# A nanobody against a Nitrospirota phosphopantetheine-binding protein

The target is a phosphopantetheine-binding protein from Nitrospirota, and the sequence used here may be one domain of it. The site is a patch of helices and loops with both hydrophobic and polar side chains.

Target sequence: MTEEVDMTREEVKDNLVKIIGEVLPGEDVSDIADDNVPFVNRVEMDSMDFLDIVLSLTKEYKIDIPDSDFSHLRTMKDTLDYLMPKIS

Starting nanobody: QVQLQESGGGLVQAGGSLRLSCAASGHGFILYIVGWFRQAPGKEREFVGAINLLSDSISYADSVKDRFTISRDNAKNTVYLEMNNLKPEDTAVYYCAATRAGTRIAVGPEEYDYWGQGTQVTVSS

Folding the sequences together gives this model.
Amino acid sequence: MTEEVDMTREEVKDNLVKIIGEVLPGEDVSDIADDNVPFVNRVEMDSMDFLDIVLSLTKEYKIDIPDSDFSHLRTMKDTLDYLMPKIS
Amino acid sequence: QVQLQESGGGLVQAGGSLRLSCAASGHGFILYIVGWFRQAPGKEREFVGAINLLSDSISYADSVKDRFTISRDNAKNTVYLEMNNLKPEDTAVYYCAATRAGTRIAVGPEEYDYWGQGTQVTVSS
């Protein structure tokens, strides 16, 4: 029985923290891993920053994220729940 | 690009309540600040309040903060302005407006890129 080695939820979470930190280099991202809190409650982020994060996700994972799905990308939990089924 | 349409204006007695709606169409509504402005005859357009749909941050002009409430319905891409304890001086054309979300609430009308057509609110004594 063989499964392709997939990124774990924790690995995707760690990678997301890294991406957000790269987009927002002056921000302290240590609190952004809290599953229950919107990212914008922890770090200052404008709409261009949000779009840069989405762009990084689409490029890294080679997925499409339509803007109708952006409301699912507000917390660590919701973002991971969105990403995990799409990462292959 | 976003298109805005206000509704819910009308004639109301002093002390009454009215709820305005700002319905949006277009893409990426969550990326916007939606502001409410009003313009009485012979006066300049005045900031009433705004909501940053990305952050859920809300700000009100001091003159209305105890009487007006802004809320949203994400499923309908709609922002509401609930106006309570209305006074004759609240009589104005009310506009909703939108601009891409920054880190702070924009309070100047010149900062807003998209505007609705306006809805008349008249408060009689």

All structures and binding effects here are computed predictions, not measurements, and may be mistaken. Residues are numbered sequentially along each chain, without an antibody numbering scheme. Each round is compared with the baseline, the best design so far. The starting nanobody has no reliable modelled position on the target.

## Across the binding loops

Round 1 makes the change Gly28His in the nanobody's CDR1, where the glycine has no contacts that can be assigned. The result is a predicted loss. The nanobody still has no dependable pose, so contacts offer no explanation.

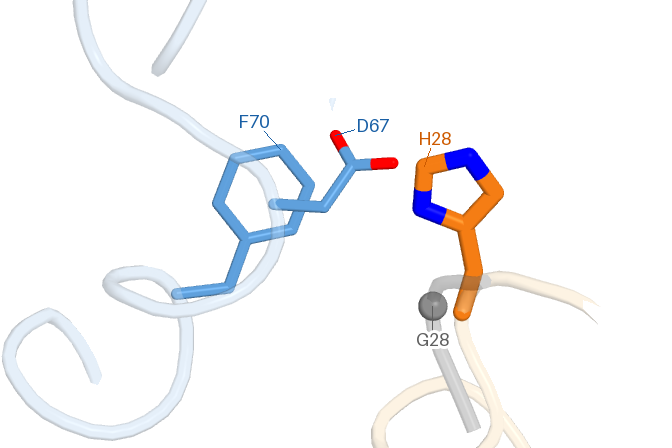
Gly28His near target Asp67 and Phe70, with the old side chain in gray, the new one in orange and target residues in blue. The close-ups each come from a single predicted structure, whose polar contacts are dashed; the text goes by what most predictions agree on, which may be fewer bonds.

Round 2 tries Ala101Val in CDR3, where the alanine's partners are likewise unknown. A predicted loss follows. The complex remains too uncertain to show why the branched side chain fares worse.

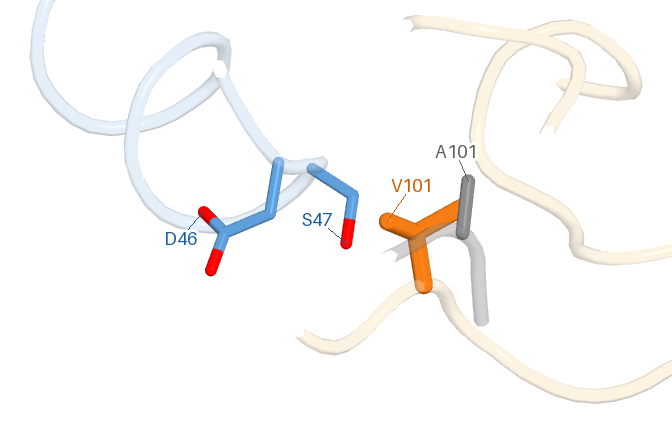
Ala101Val near target Asp46 and Ser47.

Round 3 puts Leu54Asn into CDR2, again with no trustworthy contacts for the old residue. This is a predicted loss, and the pose stays unresolved. Removing a hydrophobic side chain may be the cost, but no contacts confirm it.

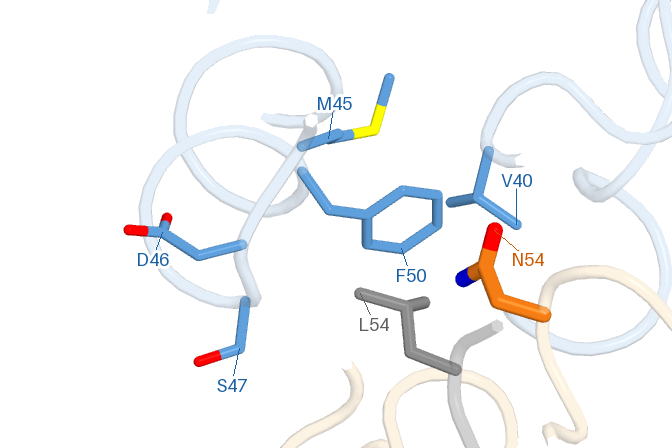
Leu54Asn with target Val40, Met45, Asp46, Ser47 and Phe50.

Round 4 tests Arg100Tyr in CDR3, where the arginine has no established partner. It brings a predicted gain and becomes the baseline. The nanobody now takes a defined position, with Tyr100 lying against target Met48. A broad aromatic ring probably suits methionine's nonpolar side chain better than a flexible, charged arginine does.

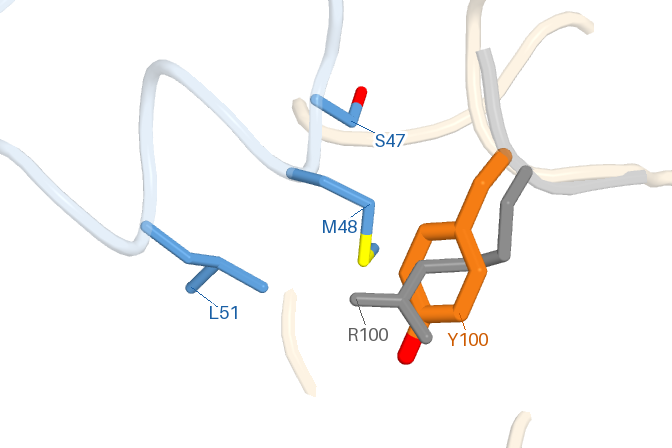
Arg100Tyr with target Ser47, Met48 and Leu51.

## CDR1 and the far part of CDR3

Round 5 returns to CDR1 with Gly28Leu. In the baseline, the glycine's backbone hydrogen-bonds to target Asp67. The change gives a predicted loss and is set aside. Leu28 rests against target Asp67 and Phe70, but the hydrogen bond goes. So does the packing of nanobody Ile30, Leu31 and Ser55 against target Phe50, Phe70 and Val40, respectively. The added bulk seems to unsettle more than it contributes.

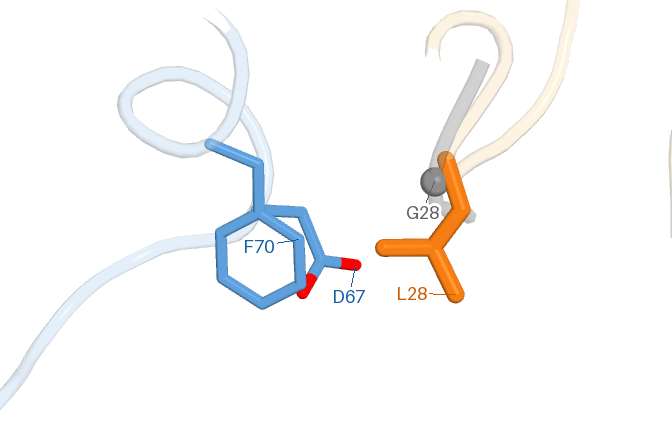
Gly28Leu with target Asp67 and Phe70.

Round 6 makes Val107Thr, at a CDR3 residue with no consistent target contact. The prediction is essentially unchanged, and the baseline keeps valine. Threonine also stays clear of the target, which is probably why this similarly sized polar replacement matters little.

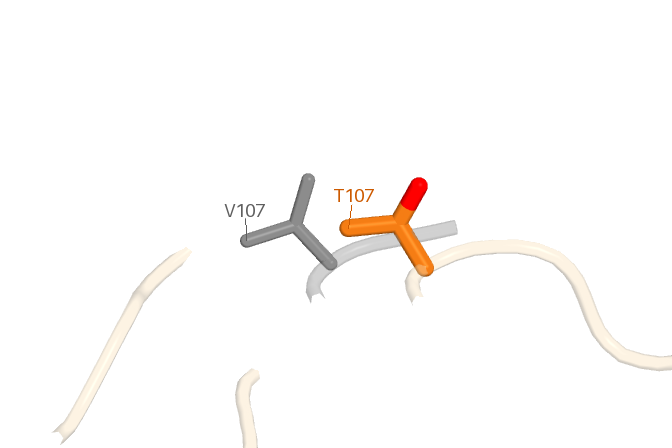
Val107Thr, with no target residue close enough to draw.

Round 7 combines Gly28Leu + Ile30Phe in CDR1. Gly28 has its backbone hydrogen bond to target Asp67, while Ile30 sits against target Phe50, Phe70 and Ser71. Together they yield a predicted gain, and both carry forward.

Leu28 again trades the hydrogen bond for packing against target Asp67 and Phe70. Phe30 keeps the isoleucine's partners and also reaches target Arg74. Nanobody His27 loses a hydrogen bond to target Asp67 but meets Ser68, nanobody Leu31 leaves target Phe70, and nanobody Leu54 shifts from target Phe50 to Ser47. Since Gly28Leu alone was a predicted loss, Phe30 appears to make the difference, perhaps by filling the space beside the target's phenylalanines. Whether it needs Leu28 is untested.

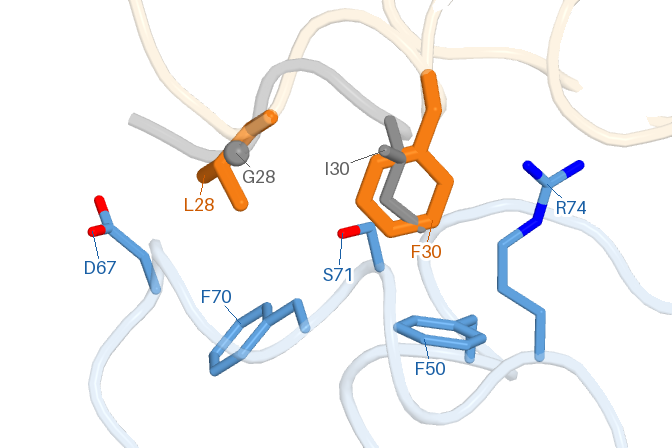
Gly28Leu + Ile30Phe with target Phe50, Asp67, Phe70, Ser71 and Arg74.

## CDR2 and CDR3 around target residues 40 to 48

Round 8 introduces Ser55Arg in CDR2, where the serine only grazes target Val40 and Asn41. A predicted gain makes this the new baseline. Arg55 forms a salt bridge with target Glu44 and a hydrogen bond to the backbone of target Met45. Its length and positive charge probably let it engage an acidic loop that serine cannot reach.

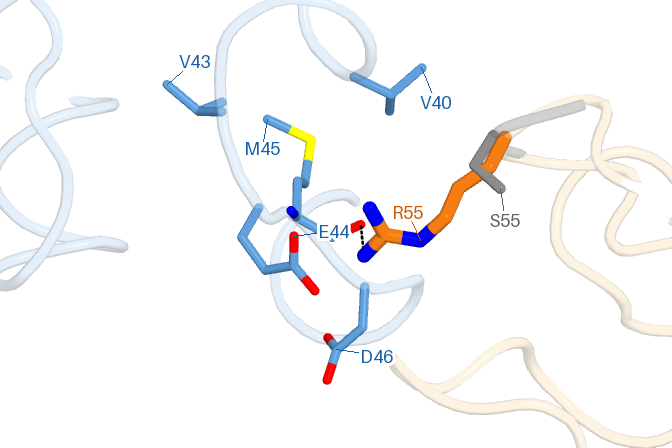
Ser55Arg with target Val40, Val43, Glu44, Met45 and Asp46.

Round 9 tries Tyr100Asp, replacing the CDR3 ring that now lies against target Ser47 and Met48. The predicted loss is large, and the nanobody can no longer be placed reliably. Aspartate is short and charged, so it is probably a poor substitute for a ring covering methionine.

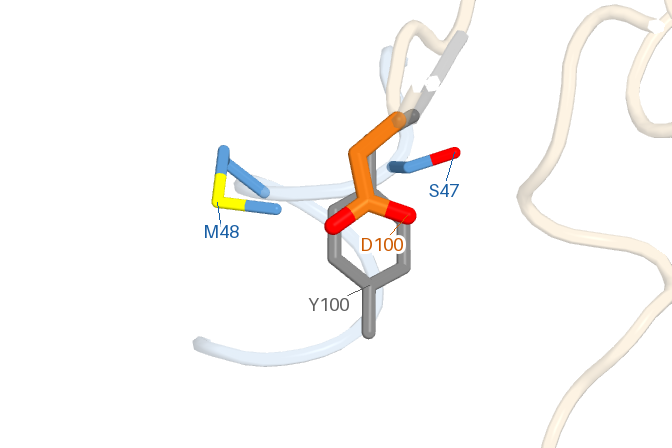
Tyr100Asp overlaid on the baseline's pose, with target Ser47 and Met48.

Round 10 changes the same tyrosine, still against target Ser47 and Met48, with Tyr100Gln. This too is a predicted loss, though a smaller one, and Tyr100 stays. Gln100 merely brushes target Ser47, and nanobody Leu31 loses its backbone hydrogen bond to that serine. A neutral side chain evidently is not enough, which suggests that the ring's broad surface matters.

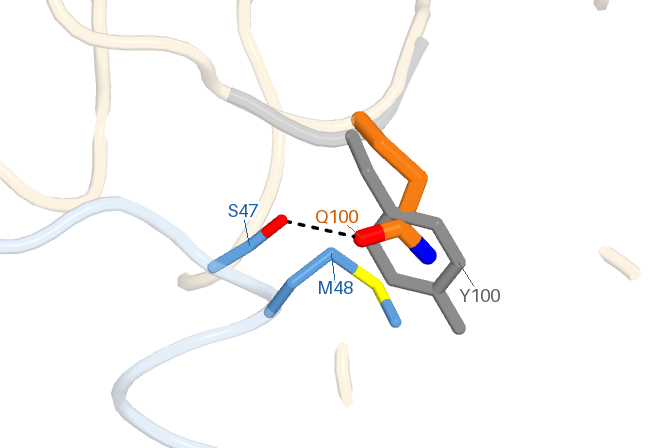
Tyr100Gln with target Ser47 and Met48.

## The aliphatic side chains of CDR1 and CDR2

Round 11 shortens a CDR1 side chain with Leu28Val. The leucine rests against target Asp67 and Phe70. The prediction comes out about level, so leucine is retained. Valine keeps the same partners, suggesting that either side chain covers this spot adequately. A close approach between like charges, nanobody Arg72 and target Arg74, also disappears without evident benefit.

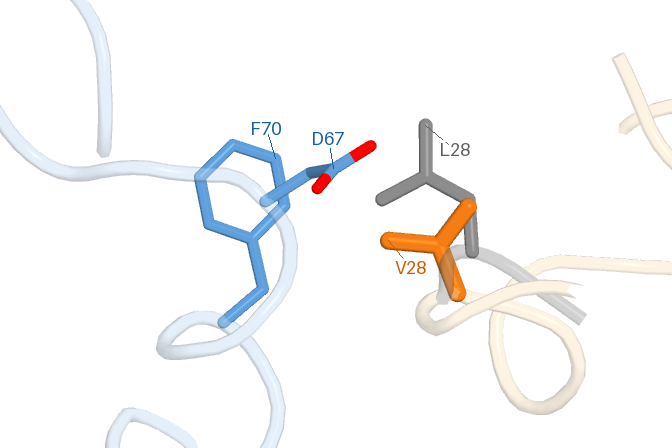
Leu28Val with target Asp67 and Phe70.

Round 12 makes the same substitution in CDR2, Leu54Val. This leucine nestles against target Val40, Asp46 and Ser47, and its backbone hydrogen-bonds to target Arg74. The variant suffers a large predicted loss and has no dependable pose. Valine is hydrophobic too, but it is shorter and branches next to the backbone. Together with the earlier asparagine result, this suggests that the position needs leucine's shape as well as its nonpolar character.

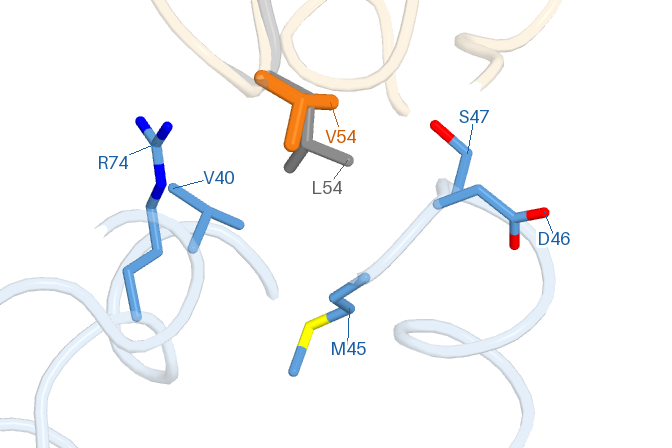
Leu54Val overlaid on the baseline's pose, with target Val40, Met45, Asp46, Ser47 and Arg74.

## CDR1 and CDR3 along the target's helices

Round 13 tests Phe30Ala, removing the CDR1 ring that touches target Phe50, Phe70, Ser71 and Arg74. A large predicted loss results, and phenylalanine stays. Ala30 only just reaches target Phe70. Nanobody Leu28 gains a backbone hydrogen bond to target Asp67, while nanobody Leu31 and Leu54 pick up target Phe70 and Phe50, respectively. However, nanobody His27 comes away from target Asp67 and Ser68, and Leu54 from target Ser47. The neighbours seem to shift toward the vacated space without making up for the ring.

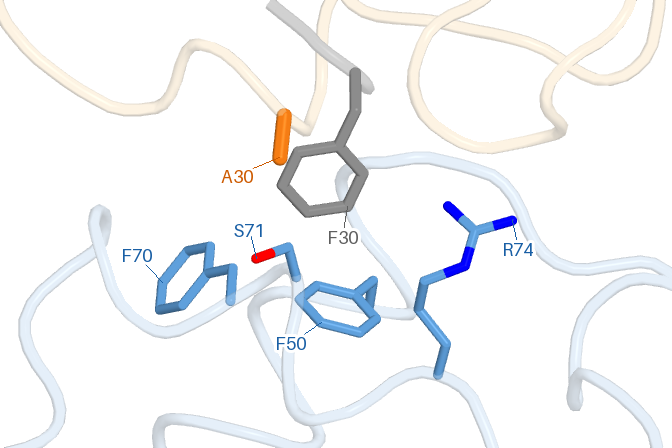
Phe30Ala with target Phe50, Phe70, Ser71 and Arg74.

Round 14 makes Ile33Glu, at a CDR1 residue with no lasting target contact. It produces a predicted gain and joins the baseline. Glu33 has no lasting contact either, although nanobody Tyr100 now also reaches target Leu51. An indirect effect on how the loops sit is possible, but the contacts do not explain why glutamate helps.

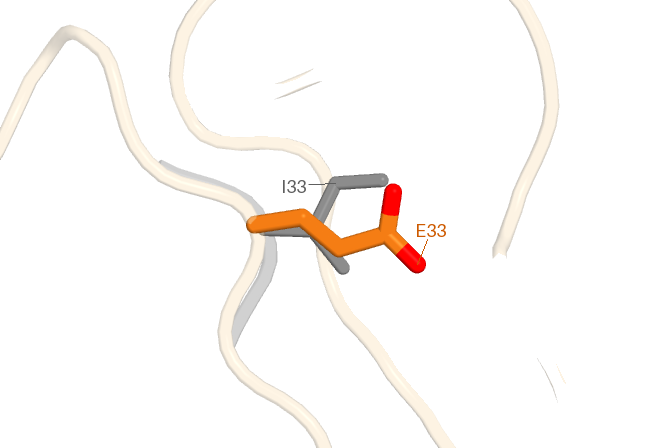
Ile33Glu, with no target residue close enough to draw.

Round 15 tries Phe30Leu, again replacing the ring that meets target Phe50, Phe70, Ser71 and Arg74. The outcome is a large predicted loss, so the baseline stands. Leu30 keeps only Ser71. Nanobody Leu31 gains target Phe70 and nanobody Thr103 gains target Asp46, but Tyr100 lets go of target Leu51. Being hydrophobic appears insufficient here: the size and flat shape of phenylalanine probably let it span the patch.

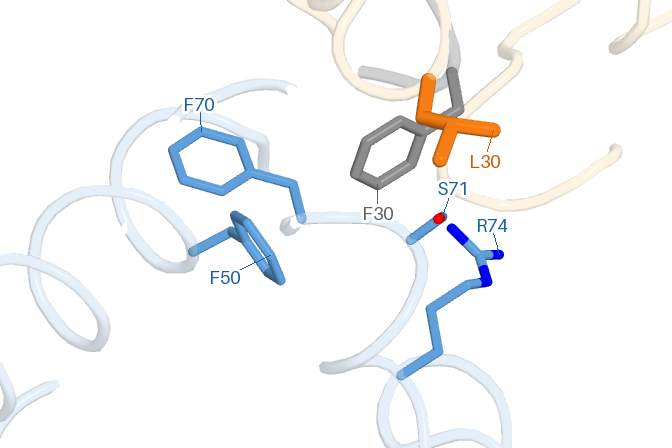
Phe30Leu with target Phe50, Phe70, Ser71 and Arg74.

Round 16 restores the starting CDR3 residue with Tyr100Arg. The tyrosine at this point covers target Ser47, Met48 and Leu51. The reversal is a predicted loss and is not kept. Arg100 only skims those residues, and nanobody Leu31 again loses its backbone hydrogen bond to target Ser47. Arginine has the reach but apparently cannot pack against this largely nonpolar surface as a ring does.

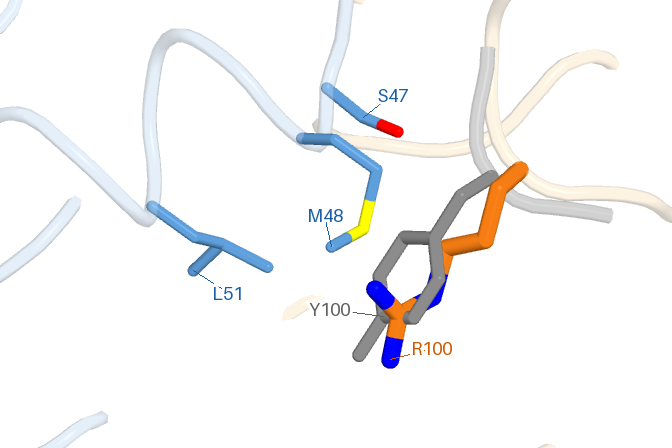
Tyr100Arg with target Ser47, Met48 and Leu51.

## The resulting complex

The best design overall is the baseline from round 14, carrying Gly28Leu + Ile30Phe + Ile33Glu + Ser55Arg + Arg100Tyr. It shows a large predicted gain over the start, and its interface is modelled with confidence.

Final nanobody: QVQLQESGGGLVQAGGSLRLSCAASGHLFFLYEVGWFRQAPGKEREFVGAINLLRDSISYADSVKDRFTISRDNAKNTVYLEMNNLKPEDTAVYYCAATYAGTRIAVGPEEYDYWGQGTQVTVSS

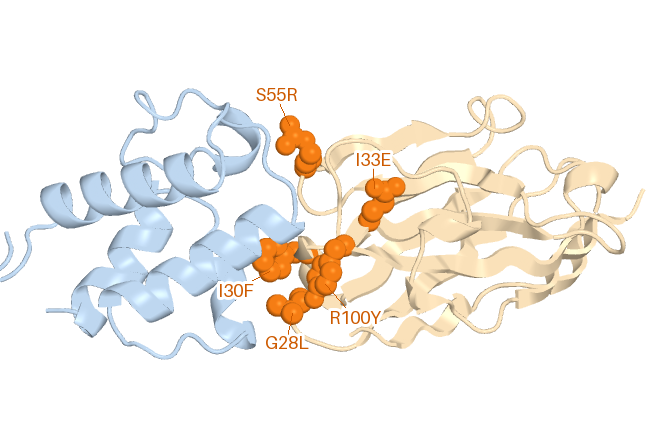
The whole final complex, with the target in pale blue, the nanobody in pale orange and side chains that differ from the start as orange spheres.

## What the target wants from a binder

The predictions favor aromatic rings at nanobody positions 30 and 100. Phe30 covers target Phe50, Phe70, Ser71 and Arg74, while Tyr100 covers target Ser47, Met48 and Leu51. In CDR2, they favor leucine at 54, against target Val40, Asp46 and Ser47, and a long, positive arginine at 55, paired with target Glu44 and the Met45 backbone.

Other modelled contacts surround these. The backbones of nanobody Leu31 and Ala101 hydrogen-bond to target Ser47, and Leu31 also packs against target Phe50 and Leu51. Nanobody His27 lies against target Asp67 and Ser68, and nanobody Thr103 against target Glu44. Position 28 takes leucine or valine about equally well when Phe30 is present. Away from direct contact, glutamate is favored over isoleucine at 33 for unclear reasons, and valine and threonine are interchangeable at 107.

The predictions argue against alanine or leucine at 30, against aspartate, glutamine or arginine at 100, and against valine or asparagine at 54. They also disfavor histidine or leucine at 28 while position 30 is isoleucine, and valine at 101, though that was tried only before a pose emerged.